# A Helical Minibinder on the NrdR Surface

One phenylalanine set the scene for this talk. It sat on a helix of the transcriptional repressor NrdR, a bacterial protein that controls ribonucleotide reductase genes, and five side chains of our starting minibinder gathered around it.

Target, NrdR: MRCPSCSFGSSKVVDSRMSNANNSIRRRRECESCKFRFTTFERLQSTNFFVKKRNGSTEPYDRDKLEKGILLSCVKRPIDTGKIKENLNELEEKWGREQTVSTQKIGKEVLTMLKELDRVAFIRFASVYRDFEDLESFETEVKKLLNE

Starting binder: GGHMTNKDFLELILLVIGYYKNAKKNGDSLRDALYDFIEDAEEQLKDKDDKEEIEEAKNRIIDLIEYSKLSDVSLVWSIIYVLQSMNIKVLLKQ

Here is the predicted structure of the unmutated complex.
Amino acid sequence: MRCPSCSFGSSKVVDSRMSNANNSIRRRRECESCKFRFTTFERLQSTNFFVKKRNGSTEPYDRDKLEKGILLSCVKRPIDTGKIKENLNELEEKWGREQTVSTQKIGKEVLTMLKELDRVAFIRFASVYRDFEDLESFETEVKKLLNE
Amino acid sequence: GGHMTNKDFLELILLVIGYYKNAKKNGDSLRDALYDFIEDAEEQLKDKDDKEEIEEAKNRIIDLIEYSKLSDVSLVWSIIYVLQSMNIKVLLKQ
């Protein structure tokens, strides 16, 4: 790890703690040459997996694309966006243990998360994820939520 | 608060879907059914002090009906979010 001040290749760790719901380890480092102190973050490469889509194709997982879709379902809902990010980090940790995760599994687990947070955000995300083609399917899911 | 409960929100969705379903059964256009919904909603809200807000919401919904290329489900969602600002609990009393 090169010092950002002098580019010397050796530093020592003077403090460590967990950060971002155990997604990373925050380390305070001191350059062994110039004594400059700097902070590094270490995390598992949990977002380096592939997504298998319904049509059989695969693509790299895109956190920003998924998070944007989740946040759109939460517009005007009383939901803490920090809580959404923490829950998504936990899901990504689970998914990152696999080389490939299906869109269906991702959608199902996001729906489970949203149902715990806000049932309206849940059904909004479900209407996009399940691609309700007709109002009867949409109506059925809304009635199901009302009876729960 | 002025916020709809989750139950109120879900019930409003079912109300709007009811107008769509009746239009389909009778061979009426979905546009006509949604205009009927808007007129009923406006009538129930006419005693509020937010007349300008009601007129703006009505115009936004008319624009969605006439000019959007949204699926039926997406159109329902768009209408519901416009109505959220109109304190639509009055509509659910019916």

That phenylalanine was the target's Phe138. From the binder, Ile13, Ile17, Val73, Val76 and Trp77 all packed against it. The first three of the target's neighboring features to keep in mind were Leu135, also greasy, Glu139, which was acidic, and Arg124, which was basic. The binder met this surface with two helices, the first and the fourth. On helix 1, Leu10 and Leu14 lay against the target's Val142 and Leu146, while Lys21 formed a salt bridge with the target's Glu139. On helix 4, Trp77 and Tyr81 reached the target's Arg124.

All structures and binding effects described here were computed, not measured. Each variant was compared with the parent, meaning the best-ranked design up to that point.

## p.Trp77Phe

The first variant carried a single edit on helix 4. In the parent, Trp77 packed on the target's Ile123, Arg124, Ser127 and Phe138, and hydrogen-bonded to Ser127.

The variant ranked better and became the new parent. Phe77 still packed on the target's Ile123, Arg124 and Phe138, but the hydrogen bond was gone. Elsewhere, the binder's Lys24 gained a salt bridge with the target's Glu136. A smaller ring that was still aromatic probably suited the greasy part of this site in that pose.

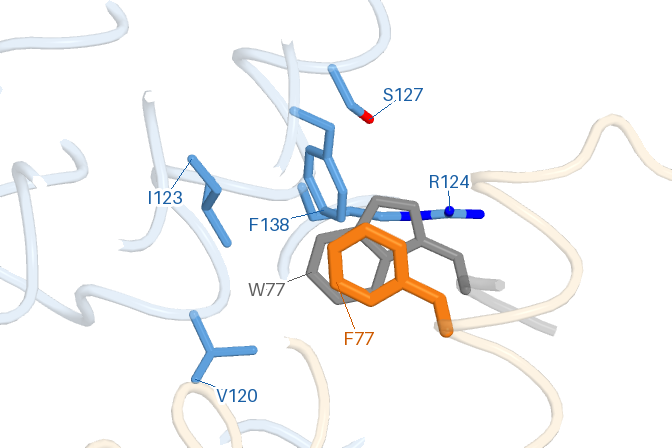
Close-up of p.Trp77Phe, with the old side chain in gray, the new one in orange and the target's Val120, Ile123, Arg124, Ser127 and Phe138 in blue. Each close-up shows one of several predicted models, with close polar atoms joined by dashes; the text counts only contacts that most of the models share.

## p.Lys21Val with p.Phe77Leu

Next came two edits together. Lys21, on helix 1, held its salt bridge with the target's Glu139, though it also sat near the like-charged Lys143 of the target. Phe77 made the contacts just described.

Predicted binding was weaker, so the parent stayed as it was. Val21 had no steady contact with the target, and Leu77 kept only Phe138. Losing a charge partner and an aromatic ring may both have hurt, but the pair did not show which mattered more.

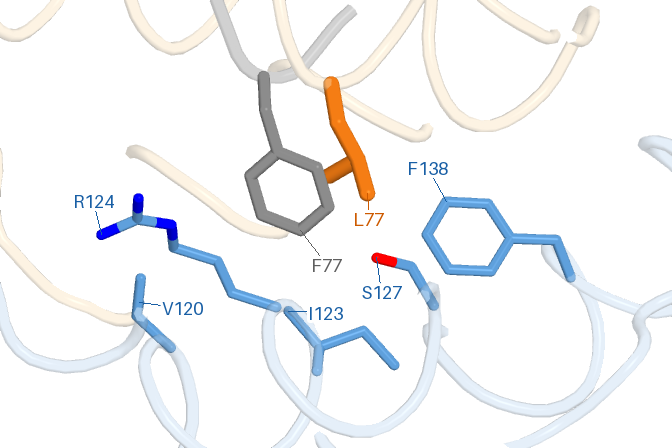
Close-up of p.Phe77Leu, with the target's Val120, Ile123, Arg124, Ser127 and Phe138 drawn.

## p.Tyr20Leu with p.Tyr81Met

This variant replaced two tyrosines, one on each interface helix. Tyr20 packed on the target's Leu135. Tyr81 now made only marginal contact with the target's Val75, Lys76 and Val120.

The pair was predicted to be strongly deleterious, and neither edit was kept. Leu20 still packed on the target's Leu135, and Met81 grazed Val75 and Arg124. The binder's Leu10 lost the target's Val120, and its Leu30 lost Leu135. The loss of two aromatic rings may have contributed, but the contacts alone did not account for so large a drop.

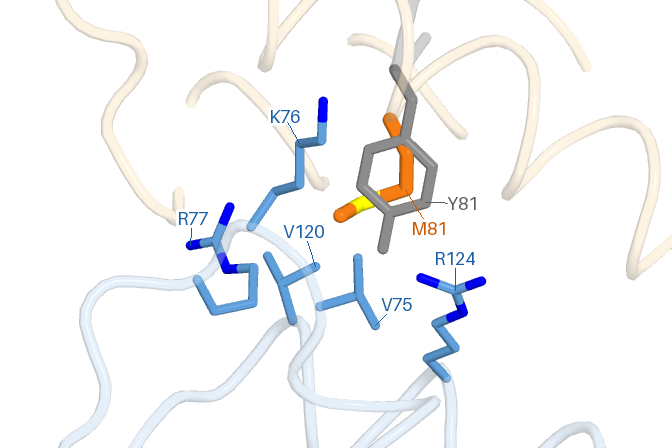
Close-up of p.Tyr81Met, with the target's Val75, Lys76, Arg77, Val120 and Arg124 drawn.

## p.Phe77Trp with p.Asn87Leu

Here position 77 returned to tryptophan, alongside an edit further down helix 4. The parent's Phe77 packed on the target's Ile123, Arg124 and Phe138, while Asn87 had no steady target contact.

The variant ranked higher than the parent, and both edits were carried forward. The whole binder shifted on the target. Trp77 now packed on the target's Arg130, Phe132, Leu135 and Phe138, and Leu87 brushed Arg124. The binder's Asn6 exchanged its hydrogen bond with the target's Arg77 for one with Arg124. The broader ring plausibly covered more greasy surface in the new pose, but the gain belonged to the pair.

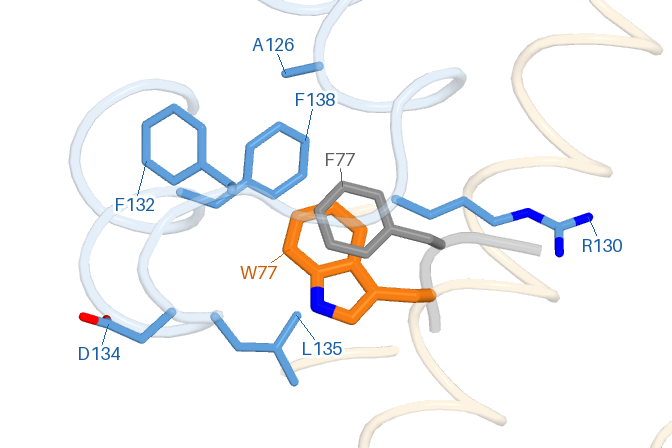
Close-up of p.Phe77Trp, the old binder laid onto the new pose, with the target's Ala126, Arg130, Phe132, Asp134, Leu135 and Phe138 drawn.

## p.Lys7Gln

A single edit on helix 1 followed. Lys7 lay at the edge of the interface, with only a glancing contact to the target's Leu146.

It was predicted to be neutral, and the parent kept Lys7. Gln7 made the same slight contact. With so little touching the target on either side of the exchange, losing the charge probably had little to act on.

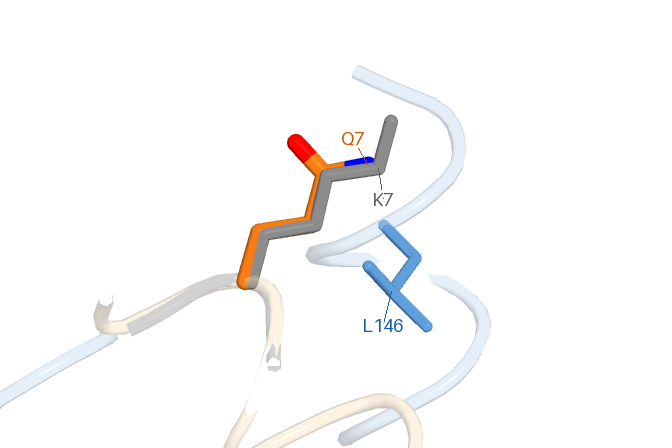
Close-up of p.Lys7Gln, with the target's Leu146 drawn.

## p.Leu10Met with p.Ile79Val

The next pair touched both helices. Leu10 packed on the target's Ile123, Val142, Leu145 and Leu146. Ile79 had no steady target contact.

The variant ranked level with the parent, which therefore remained unchanged. Met10 kept the target's Val142, Leu145 and Leu146 but let go of Ile123, and Val79 remained out of contact. Methionine is also greasy and of similar size, which may be why the exchange was tolerated.

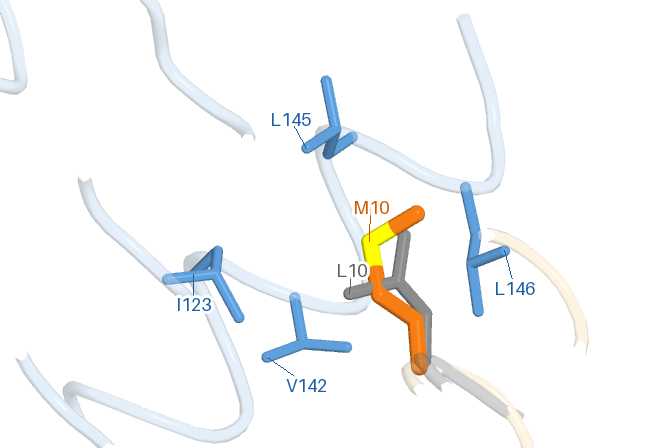
Close-up of p.Leu10Met, with the target's Ile123, Val142, Leu145 and Leu146 drawn.

## p.Phe9Ala with p.Leu10Pro

Two adjacent residues on helix 1 changed at once. Phe9 lightly touched the target's Ile123, Arg124 and Ser127, and Leu10 made the four contacts listed above.

This variant ranked lower, and the parent stood. Ala9 had no steady contact, and Pro10 kept only the target's Leu145 and Leu146. Contacts from Ile13, Trp77 and Gln84 of the binder also thinned out. Proline generally disrupts a helix, a likely part of the problem, though the loss of the Phe9 ring could not be separated from it.

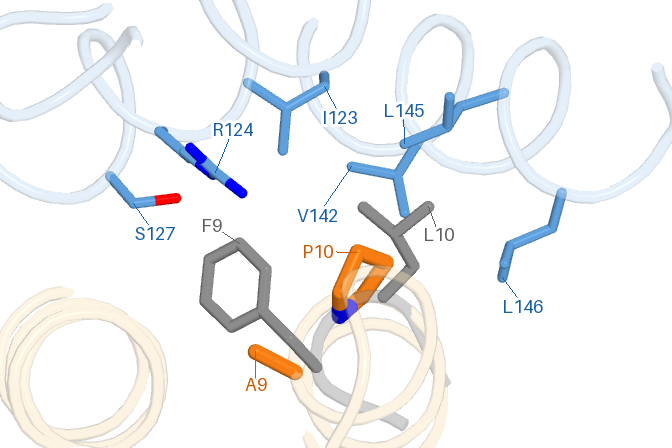
Close-up of p.Phe9Ala and p.Leu10Pro, with the target's Ile123, Arg124, Ser127, Val142, Leu145 and Leu146 drawn.

## p.Leu87Phe

One edit on helix 4 came next. The parent's Leu87 only brushed the target's Arg124.

Predicted binding was much weaker, and Leu87 stayed. Phe87 had no steady target contact, and the binder moved again. Asn6 went back to the target's Arg77 and Phe9 to Val120, as in the starting design, while Leu10 lost Ile123. The bulkier ring may have been hard to accommodate in the parent's pose.

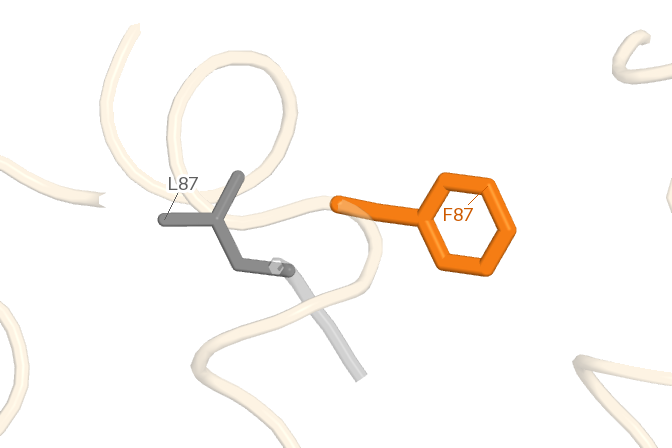
Close-up of p.Leu87Phe, the old binder laid onto the new pose, with no target residue close enough to be drawn.

## p.Leu14Asn

This edit put a polar side chain in the middle of helix 1's contact face. Leu14 packed on the target's Glu139, Val142, Lys143 and Leu146.

The variant ranked about the same, and the parent kept Leu14. Asn14 held on to the target's Lys143 and Leu146. Around it, the binder's Phe9 gained Ile123, Ile17 gained Phe138 and Lys21 packed on Glu139, while Glu11 lost Leu146. Those gains may have offset the greasy contact given up at position 14.

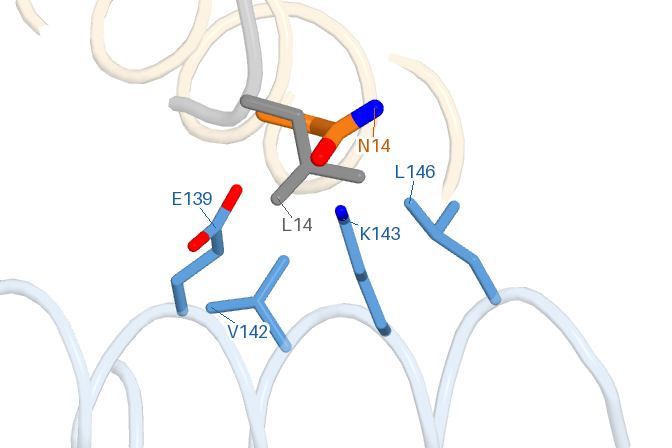
Close-up of p.Leu14Asn, with the target's Glu139, Val142, Lys143 and Leu146 drawn.

## p.Phe9Leu with p.Leu91Ala

The next two edits sat far apart. Phe9 was in light contact with the target's Ile123, Arg124 and Ser127. Leu91, near the end of helix 4, packed on the target's Val75 and Lys76.

The pair ranked far worse, and neither edit was carried forward. Leu9 touched only Arg124, and weakly, while Ala91 just grazed Val75 and Lys76. The binder's Gln84 also lost the target's Ser127 and Val128. Alanine's small side chain likely left the Val75 patch poorly covered, but Leu9 may have shared the blame.

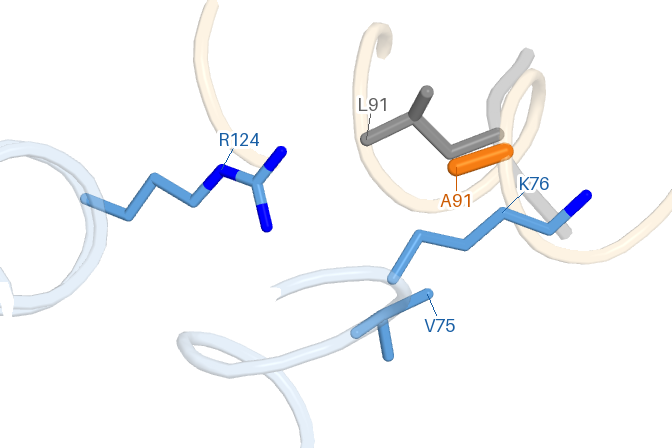
Close-up of p.Leu91Ala, with the target's Val75, Lys76 and Arg124 drawn.

## p.Leu14Val with p.Ile17Val

Two greasy residues on helix 1 were each exchanged for valine. Leu14 had its four contacts on the target, and Ile17 packed on the target's Leu135 and Glu139.

Together they were predicted to be strongly deleterious, so the parent was unchanged. Val14 kept only the target's Lys143, whereas Val17 retained both of its contacts. Trp77 lost the target's Phe132, and Gln84 lost Val128. Shorter side chains may have filled the site less well, yet Asn14 had been tolerated, so size at position 14 alone was not a sufficient explanation.

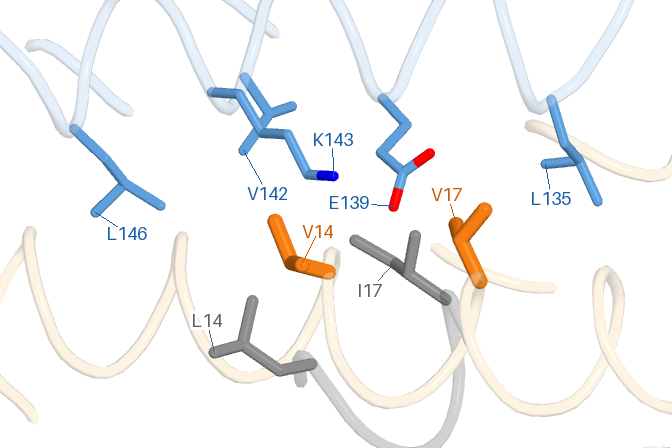
Close-up of p.Leu14Val and p.Ile17Val, the old binder laid onto the new pose, with the target's Leu135, Glu139, Val142, Lys143 and Leu146 drawn.

## p.Ile88Tyr

A single edit near the end of helix 4 came next. Ile88 packed on the target's Leu72.

The variant ranked worse, and Ile88 remained. Tyr88 still packed on the target's Leu72, added Ser73, and formed hydrogen bonds with both the backbone and the side chain of Ser73. On contacts alone this looked richer, so they did not explain the result.

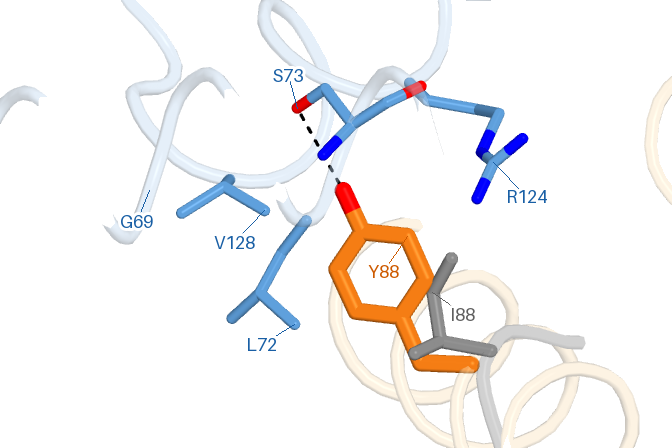
Close-up of p.Ile88Tyr, with the target's Gly69, Leu72, Ser73, Arg124 and Val128 drawn.

## p.Leu10Met with p.Gln84Asn

Methionine at position 10 returned, this time with an edit on helix 4. Leu10 packed on the target's Ile123, Val142, Leu145 and Leu146, and Gln84 on Arg124, Ser127 and Val128.

Predicted binding was stronger, and both edits entered the parent. Met10 again kept all but Ile123, and Asn84 kept only the target's Ser127. Fewer contacts thus accompanied a better rank. The shorter amide may have fitted more easily beside Ser127, but Asn84 was never tried alone.

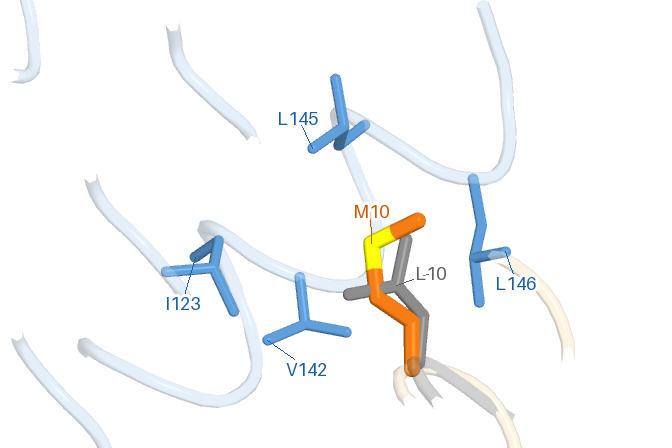
Close-up of p.Leu10Met, with the target's Ile123, Val142, Leu145 and Leu146 drawn.

## p.Asn84Asp with p.Leu92Ala

This variant added a negative charge on helix 4 and trimmed a leucine near its end. Asn84 packed on the target's Ser127, and Leu92 on the target's Val75.

It ranked far lower, and the parent held. Asp84 did gain a salt bridge with the target's Arg124, but Ala92 had no steady contact. Asn6 lost its hydrogen bond to Arg124, and Tyr81 lost Arg130. The missing greasy contact at Val75 may have outweighed the new charge pairing, although the two edits were not separated.

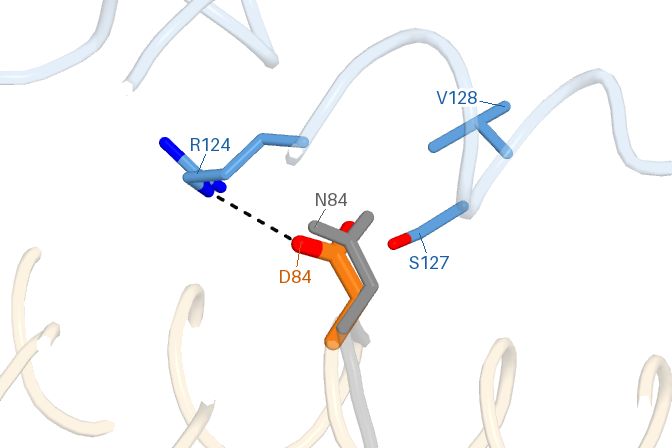
Close-up of p.Asn84Asp, with the target's Arg124, Ser127 and Val128 drawn.

## p.Tyr81Phe

This edit removed only a hydroxyl group. In the shifted pose, Tyr81 packed on the target's Val128 and Arg130.

It was predicted to be neutral, and Tyr81 was retained. Phe81 packed on the same two target residues. The parent's Tyr81 had no hydrogen bond to the target, so the hydroxyl probably had little to lose.

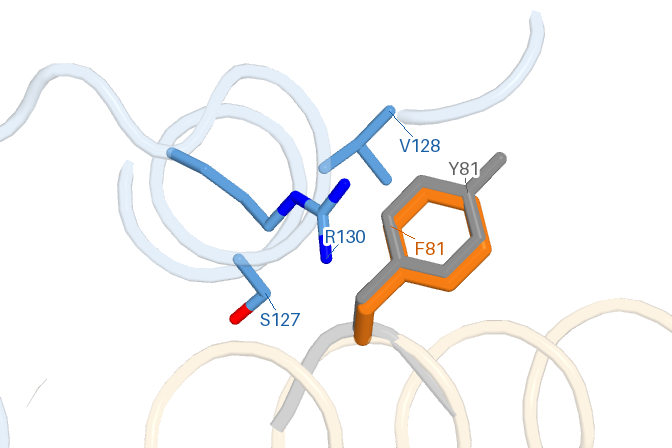
Close-up of p.Tyr81Phe, with the target's Ser127, Val128 and Arg130 drawn.

## The design that ranked best

The best design was the parent carrying Met10, Asn84 and Leu87, with Trp77 restored. It ranked far better than the start.

Best binder: GGHMTNKDFMELILLVIGYYKNAKKNGDSLRDALYDFIEDAEEQLKDKDDKEEIEEAKNRIIDLIEYSKLSDVSLVWSIIYVLNSMLIKVLLKQ

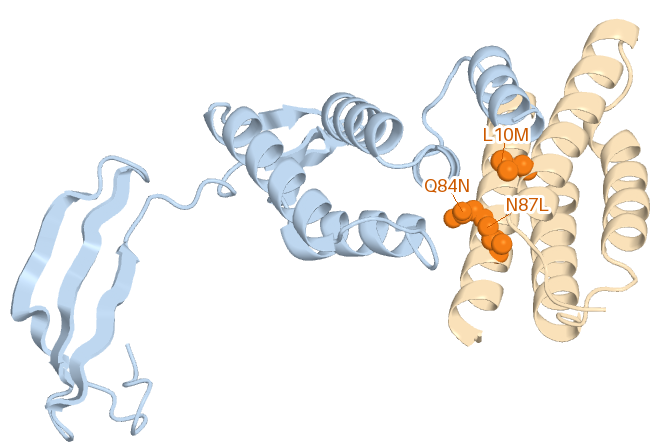
The whole final complex, target in pale blue and binder in pale orange, with the side chains that differ from the start shown as orange spheres.

## What this target wanted from a binder

The predictions favored a greasy core on two helices. Around the target's Phe138 and Leu135, an aromatic at position 77 did best: phenylalanine served the first pose and tryptophan the shifted one, while leucine appeared only in a losing pair. Ile17 and Tyr20 belonged to the same core, and the pairs that changed them ranked far worse.

Against the target's Val142, Leu145 and Leu146, position 10 accepted leucine or methionine; proline was best avoided. Position 14 tolerated asparagine, but valine there, paired with Val17, did not pay. Keeping Lys21 opposite the target's Glu139 was sensible, though its value was never isolated.

Further along helix 4, the predictions favored an aromatic at 81, with or without its hydroxyl, and leucine rather than phenylalanine at 87. Ile88 over the target's Leu72 was better than tyrosine, even with added hydrogen bonds. Leu91 and Leu92 near Val75 looked worth keeping, since both pairs that cut one to alanine fell far behind. Asparagine at 84 was part of a winning pair, and aspartate part of a losing one.

The broader lesson was to cover the greasy patches with well-fitted side chains, and not to assume that one more polar contact would improve the predicted binding.